Minibinder variants against a DUF7718 domain-containing protein

A lysine on one strand of the target, a DUF7718 domain-containing protein, offers a binder three things at once: a backbone for hydrogen bonds, a hydrocarbon stem to lean against and a positively charged tip. The binder here is a 71-residue minibinder. All structures are computed rather than measured, as is every verdict on whether a mutation strengthens binding, weakens it or leaves it alone.

Target sequence: MVILVKWKKFSIPLTPTDLLDVKLKIESNKVEGFALNYRTKIEEIFYEVYRVDTAHGFLHEQRYWITPEPIPIPMMGKNLNDIFNFYLDQIKDNFERYKKYYLDRMKMG

Starting binder: FDSAADQMVLRMAARAMRGMTPEEIREAFRNNARVAMKDGGAGPNETDIDSDAWRRAVLRELYGIDDPPSQ

That lysine is the target's Lys9. In the starting model, binder residues 45 to 49 pair backbone to backbone with it and with target Trp7. The binder's first helix covers a hydrophobic patch including target Phe10, Ile26, Phe84 and Leu88, while its second helix and the following loop run from target Pro13 toward Arg39 and Lys23.

With leucine in place of the binder's Asn32 and valine in place of its Thr47, predicted binding stays level. On the second helix, Leu32 gives up a hydrogen bond to the backbone of target Ser11 but reaches target Leu19. Val47 keeps the strand pairing with target Trp7 and Lys9, which uses only backbone atoms. The starting binder remains the best design so far.

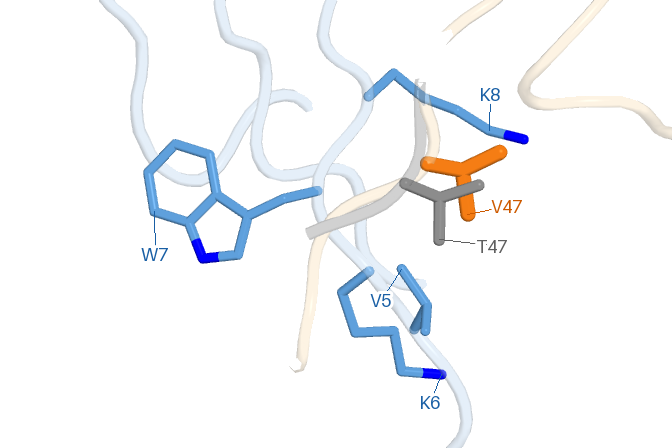
Valine in place of binder Thr47 near target Lys6, Trp7 and Lys8, with the old side chain gray, the new one orange and target residues blue. Throughout, dashed lines are the polar contacts of just the one model drawn; the description keeps to bonds found in a majority of the models.

If the binder takes threonine in place of Met12, the complex is predicted to form more readily. From the first helix, methionine reaches target Leu24, Val31 and Phe84, whereas threonine meets Phe10, Phe84 and Leu88. The shorter side chain may let the binder settle differently, since the second helix gains contacts with target Pro13 and Pro16 while the first loses a few. This becomes the best design so far.

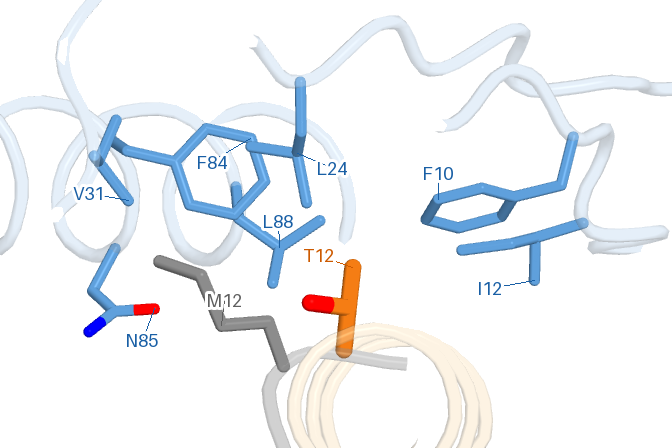
Threonine in place of binder Met12, among target Phe10, Leu24, Val31, Phe84 and Leu88.

Glycine in place of both Arg15 and Asp39 is likely to be severely detrimental to binding. Binder Arg15 lies along target Asn85 and Leu88 and forms a salt bridge with Asp89, while binder Asp39 pairs with target Arg51. The glycines retain almost no contact, and a glycine may also loosen the first helix. The two effects cannot be separated, and both mutations are dropped.

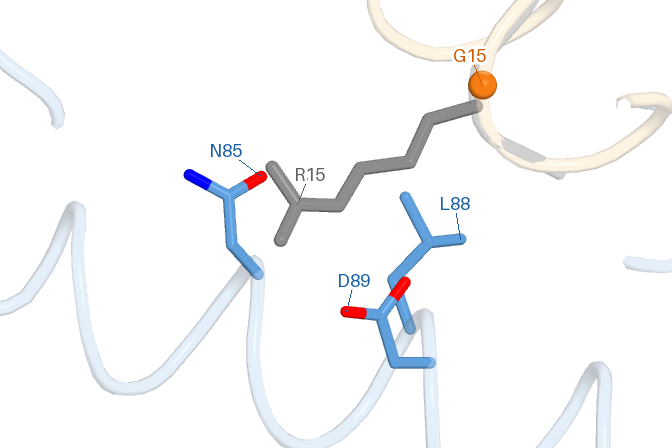
Glycine in place of binder Arg15, beside target Asn85, Leu88 and Asp89.

Next come isoleucine in place of Met8 and tryptophan in place of Asn32. They leave predicted binding about the same. The binder shifts on the target, yet position 8 still meets target Ile26 and position 32 still meets target Pro13 and Leu19. The large indole ring finds no additional partner, and neither mutation is kept.

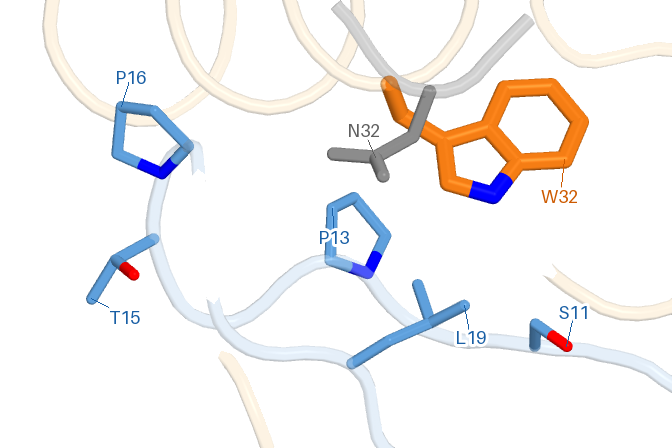
Tryptophan in place of binder Asn32, near target Pro13, Pro16 and Leu19.

With tyrosine in place of Thr12 and glutamine in place of Asn45, the modelled interface becomes weaker. Tyr12 reaches target Leu24 and Val31 but leaves Phe10. The binder shifts, and its Ala16 loses a backbone hydrogen bond to target Lys92. Gln45 gains hydrogen bonds to the backbone of target Phe10 and Val22. Excess bulk at position 12 is a plausible cause, though not an isolated one. Both mutations are set aside.

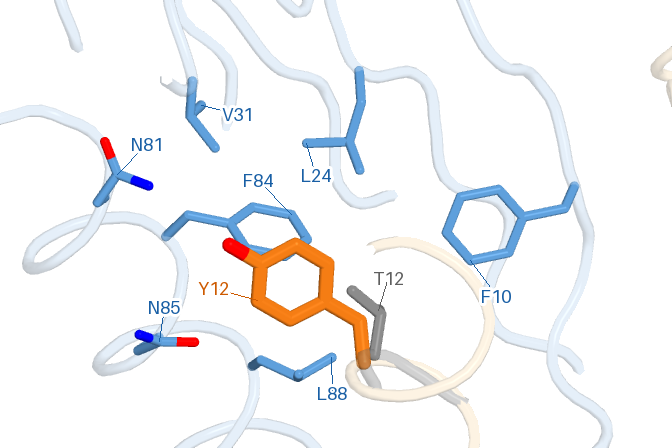
Tyrosine in place of binder Thr12, among target Phe10, Leu24, Val31, Phe84 and Leu88.

With proline in place of Ala36, computed binding holds steady. This loop residue hydrogen-bonds to target Arg39 through its backbone, and proline preserves that bond. Nearby, binder Lys38 gains contacts with target Asp21 and Arg39, to no evident benefit. The best design so far is unchanged.

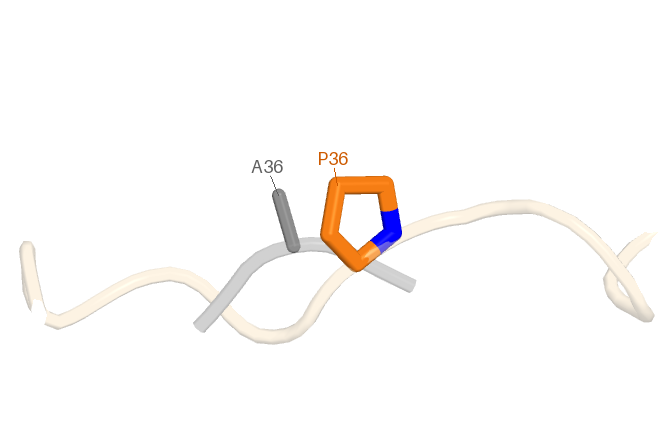
Proline in place of binder Ala36, with no target residue near enough to be drawn.

Given alanine in place of Asn31 and tyrosine in place of Asn45, the binder is expected to form its complex more readily. Ala31 keeps the contact with target Pro16. Where Asn45 only grazes target Trp7 and Lys9, Tyr45 rests against Lys9. An aromatic ring suits a lysine's long stem, which may explain the gain, although either mutation could contribute. Both are carried forward.

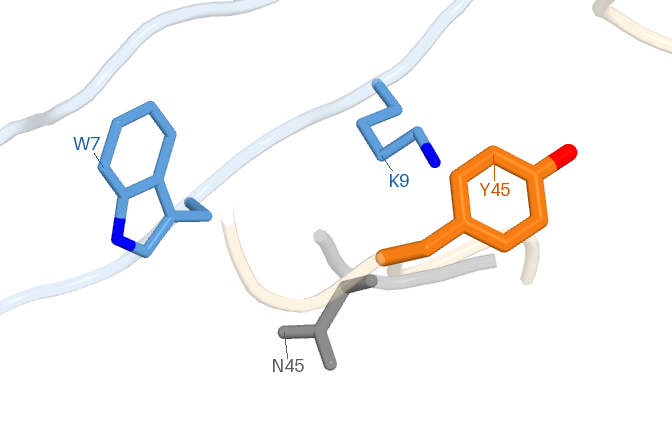
Tyrosine in place of binder Asn45, beside target Trp7 and Lys9.

Tyrosine in place of Gly41 is likely neutral for binding, relative to the best design so far. The ring turns a glancing approach to target Lys23 into a fuller contact. Losing glycine's flexibility in this loop may offset the added surface, and Gly41 stays.

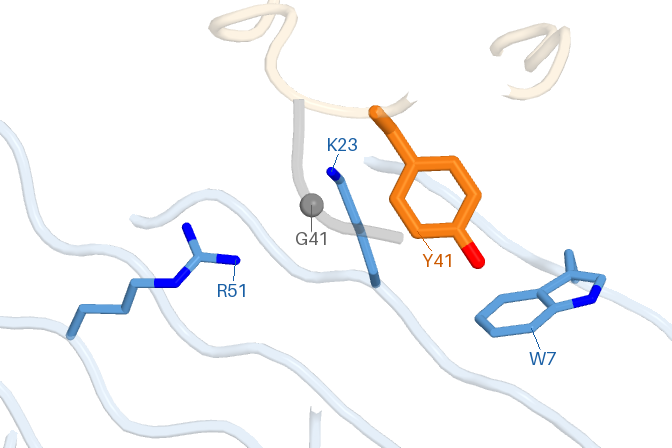
Tyrosine in place of binder Gly41, near target Trp7, Lys23 and Arg51.

Consider glutamine in place of Ala4 and aspartate in place of Ala36. They make no clear difference to predicted binding. Gln4 reaches target Asn29 more fully than alanine does. Asp36 loses the backbone hydrogen bond to target Arg39 and, despite its complementary charge, forms no salt bridge there. Neither is retained.

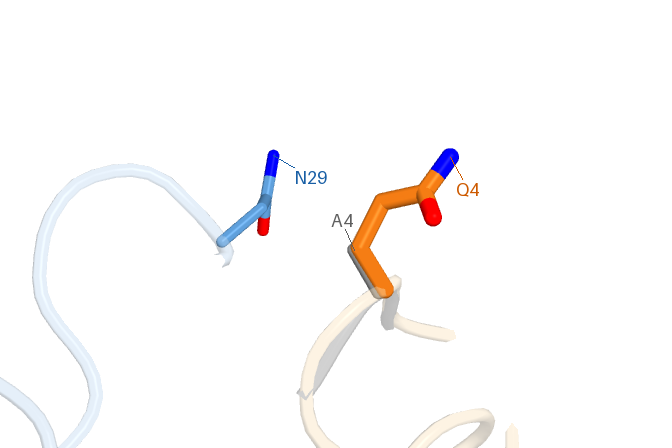
Glutamine in place of binder Ala4, beside target Asn29.

With tyrosine in place of Met37 and aspartate in place of Gly43, the modelled interface becomes neither stronger nor weaker. Met37 nestles against target Lys9, Phe10 and Asp21, whereas Tyr37 only brushes target Arg39, and Asp43 has no lasting partner. The contacts do not explain why this loss costs so little. The design is not taken forward.

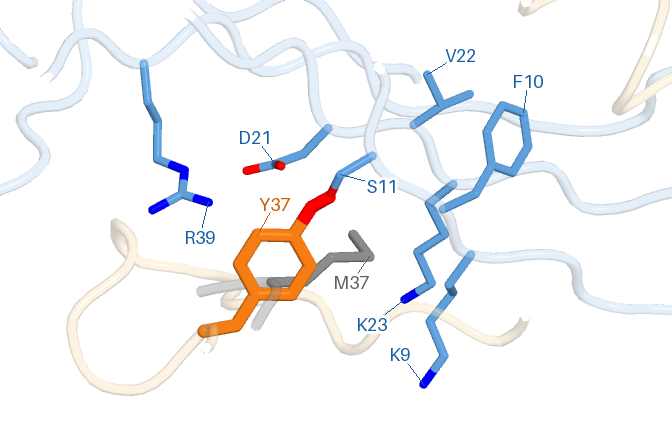
Tyrosine in place of binder Met37, near target Lys9, Phe10, Asp21 and Arg39.

With tyrosine in place of Met37 again, now alongside glutamate in place of Asp39, predicted binding stays level. This time the ring keeps methionine's partners and adds target Val22, so its placement seems variable. Glu39 keeps a salt bridge to target Lys23 and exchanges target Arg51 for Lys9, apparently an even trade on this positively charged surface. Met37 and Asp39 remain.

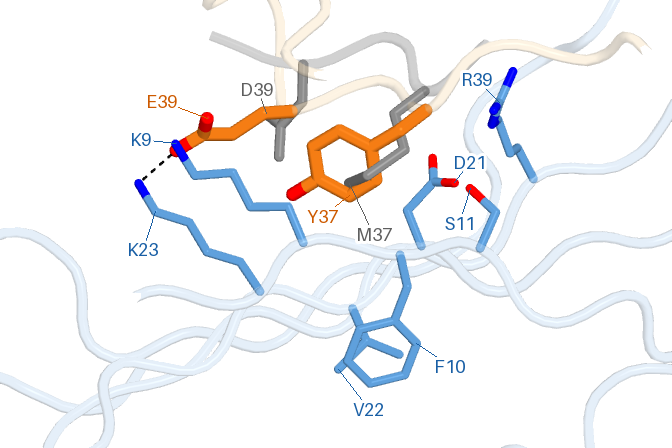
Tyrosine in place of binder Met37 and glutamate in place of Asp39, near target Lys9, Phe10, Asp21, Val22 and Lys23.

If the binder takes asparagine in place of Ala4 and tryptophan in place of Gly43, the complex is predicted to form about as readily. Asn4 makes fuller contact with target Asn29, as glutamine does. Trp43 finds no stable hold on the target, so its large hydrophobic surface appears to go unused. Neither mutation is kept.

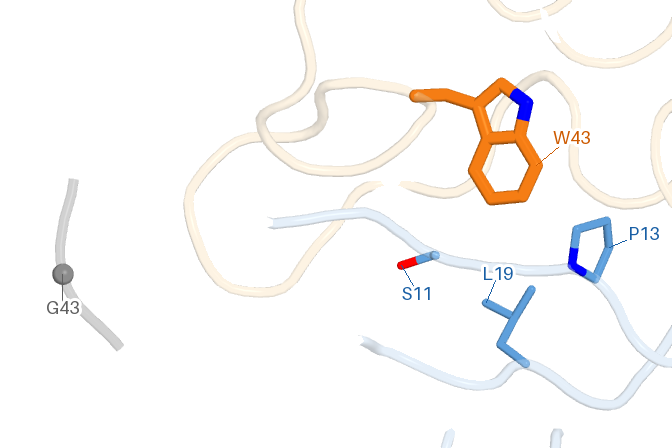
Tryptophan in place of binder Gly43, with the earlier binder superimposed on the new placement and target Ser11, Pro13 and Leu19 drawn.

Leucine in place of Trp54 is likely beneficial for binding. From the third helix, tryptophan leans on target Phe10, while leucine only skims Phe10 and Ser11. Binder Ile49 now meets Phe10, so the smaller side chain may make room for it. Contacts with target Leu14 and Lys92 are lost elsewhere, so this explanation is at best partial. The Leu54 variant becomes the best design so far.

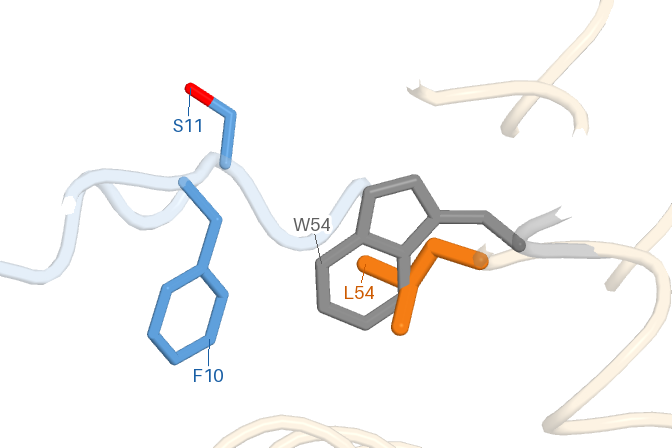
Leucine in place of binder Trp54, beside target Phe10 and Ser11.

Now take threonine in place of Asp39 and leucine in place of Ile49. They leave computed binding much as it is. Position 39 swaps a faint contact with target Lys23 for one with Lys9. Leu49 loses hold of target Phe10, while binder Ala16 regains its hydrogen bond to target Lys92. The contact between Ile49 and the target thus looks dispensable here. Neither mutation is adopted.

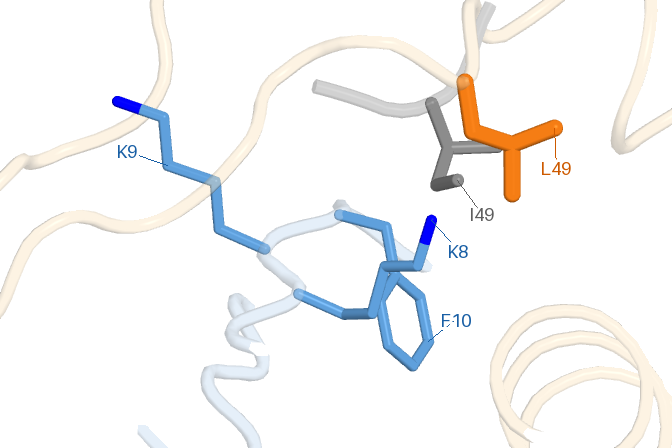
Leucine in place of binder Ile49, near target Lys8, Lys9 and Phe10.

With isoleucine in place of Met8 on its own, the predicted interface is about equally strong. Both side chains are hydrophobic and lie against target Ile26 and Asn29, which suggests that this spot accepts either shape. Backbone hydrogen bonds appear elsewhere, to target Lys92 and Asp21, without a clear benefit. Met8 stays.

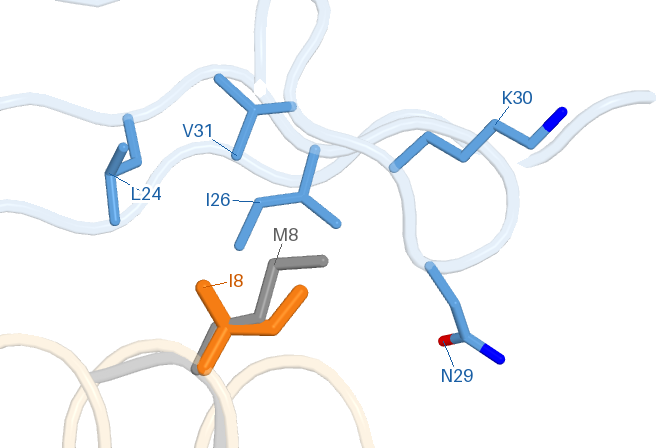
Isoleucine in place of binder Met8, near target Ile26, Asn29 and Val31.

With glycine in place of Arg18, modelled binding remains level. This loop position loses its salt bridge to target Asp89 but keeps its backbone hydrogen bond to target Lys92. Binder Arg15 is still available to pair with Asp89, which may make a second arginine redundant. The mutation is not carried forward.

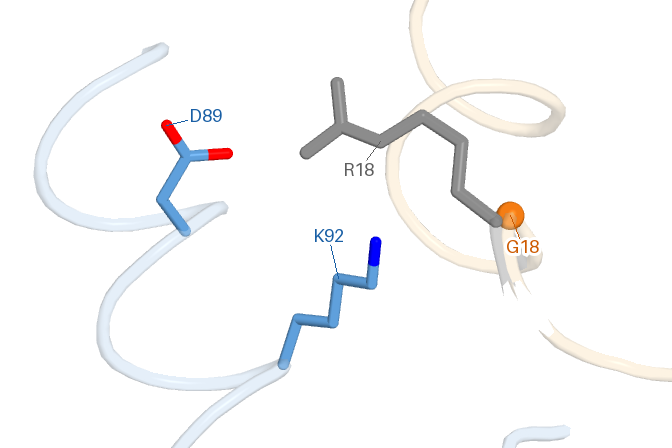
Glycine in place of binder Arg18, beside target Asp89 and Lys92.

Given proline in place of Ala36 and leucine in place of Asp48, the complex is expected to form more readily. Pro36 makes a backbone hydrogen bond to target Arg39, and binder Lys38 gains contacts with target Asp21 and Glu48. On the binder's strand, Leu48 trades a salt bridge with target Lys9 for nonpolar contact with the same residue. Proline's earlier neutral result points toward leucine as the cause, but the rest of the binder has since changed. Both mutations enter the best design so far.

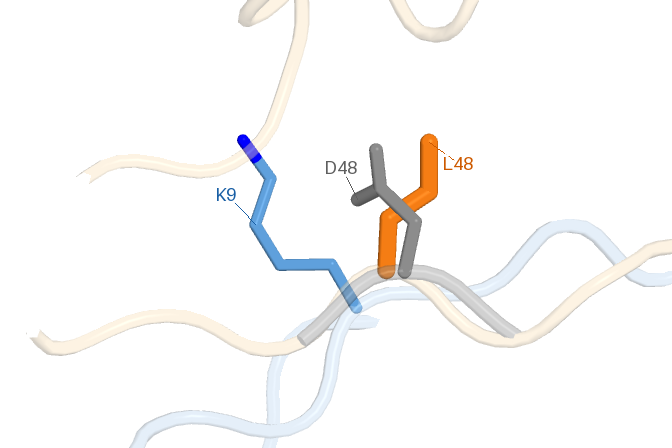
Leucine in place of binder Asp48, beside target Lys9.

Aspartate in place of Thr12, together with tyrosine in place of Met17, is likely detrimental to binding. Asp12 keeps target Phe84 but loses Phe10 and Leu88. Tyr17 preserves methionine's contacts with target Ile12 and Pro13 and adds a hydrogen bond to the Pro13 backbone. Placing a charge in a hydrophobic patch is the more plausible cost, though the mutations are not tested separately. Both are dropped.

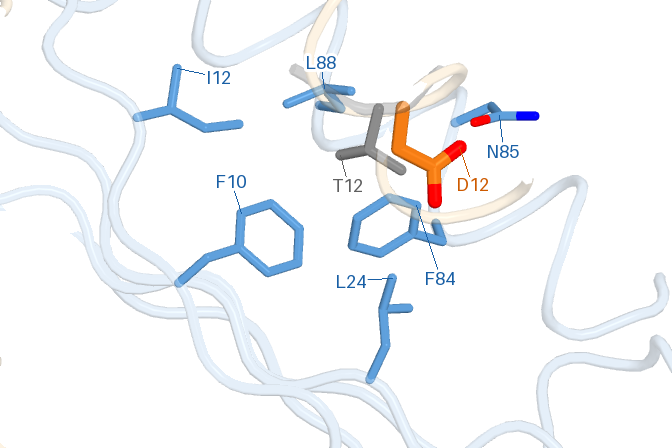
Aspartate in place of binder Thr12, among target Phe10, Phe84 and Leu88.

The best design overall carries Thr12, Ala31, Pro36, Tyr45, Leu48 and Leu54. It is predicted to bind far better than the starting binder, and its interface is modelled with confidence.

Final binder: FDSAADQMVLRTAARAMRGMTPEEIREAFRANARVPMKDGGAGPYETLIDSDALRRAVLRELYGIDDPPSQ

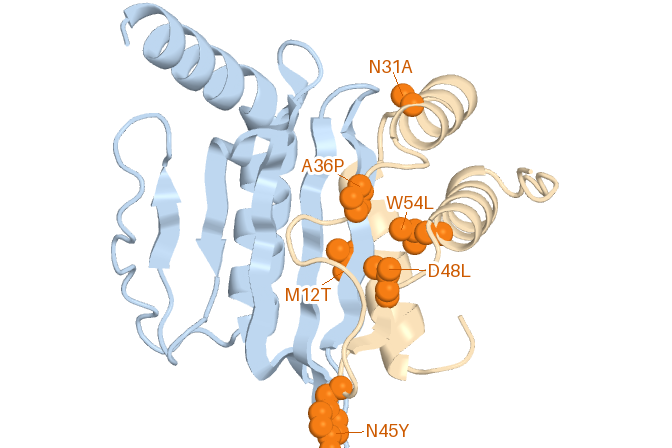
The whole final complex, with the target pale blue, the binder pale orange and side chains that differ from the start as orange spheres.

On the binder's first helix, the predictions favor a small, uncharged residue at position 12, facing target Phe10, Phe84 and Leu88. Threonine outperforms methionine there, and designs containing tyrosine or aspartate fare worse. They also favor keeping binder Arg15 opposite target Asp89, although its removal is tested only together with that of Asp39. At binder position 54, near target Phe10, leucine is preferred to tryptophan.

Along target Trp7 and Lys9, the favored binder pairs backbone to backbone and presents aromatic or aliphatic side chains: Tyr45, which arrives with Ala31, and Leu48, which arrives with Pro36. Its Glu46 and Asp39 supply negative charge for target Lys9 and Lys23. Larger side chains at binder positions 4, 32, 41 and 43 bring no predicted gain in the designs tried. The changes to avoid appear to be bulk or negative charge at position 12, and stripping the side chains from positions 15 and 39 together.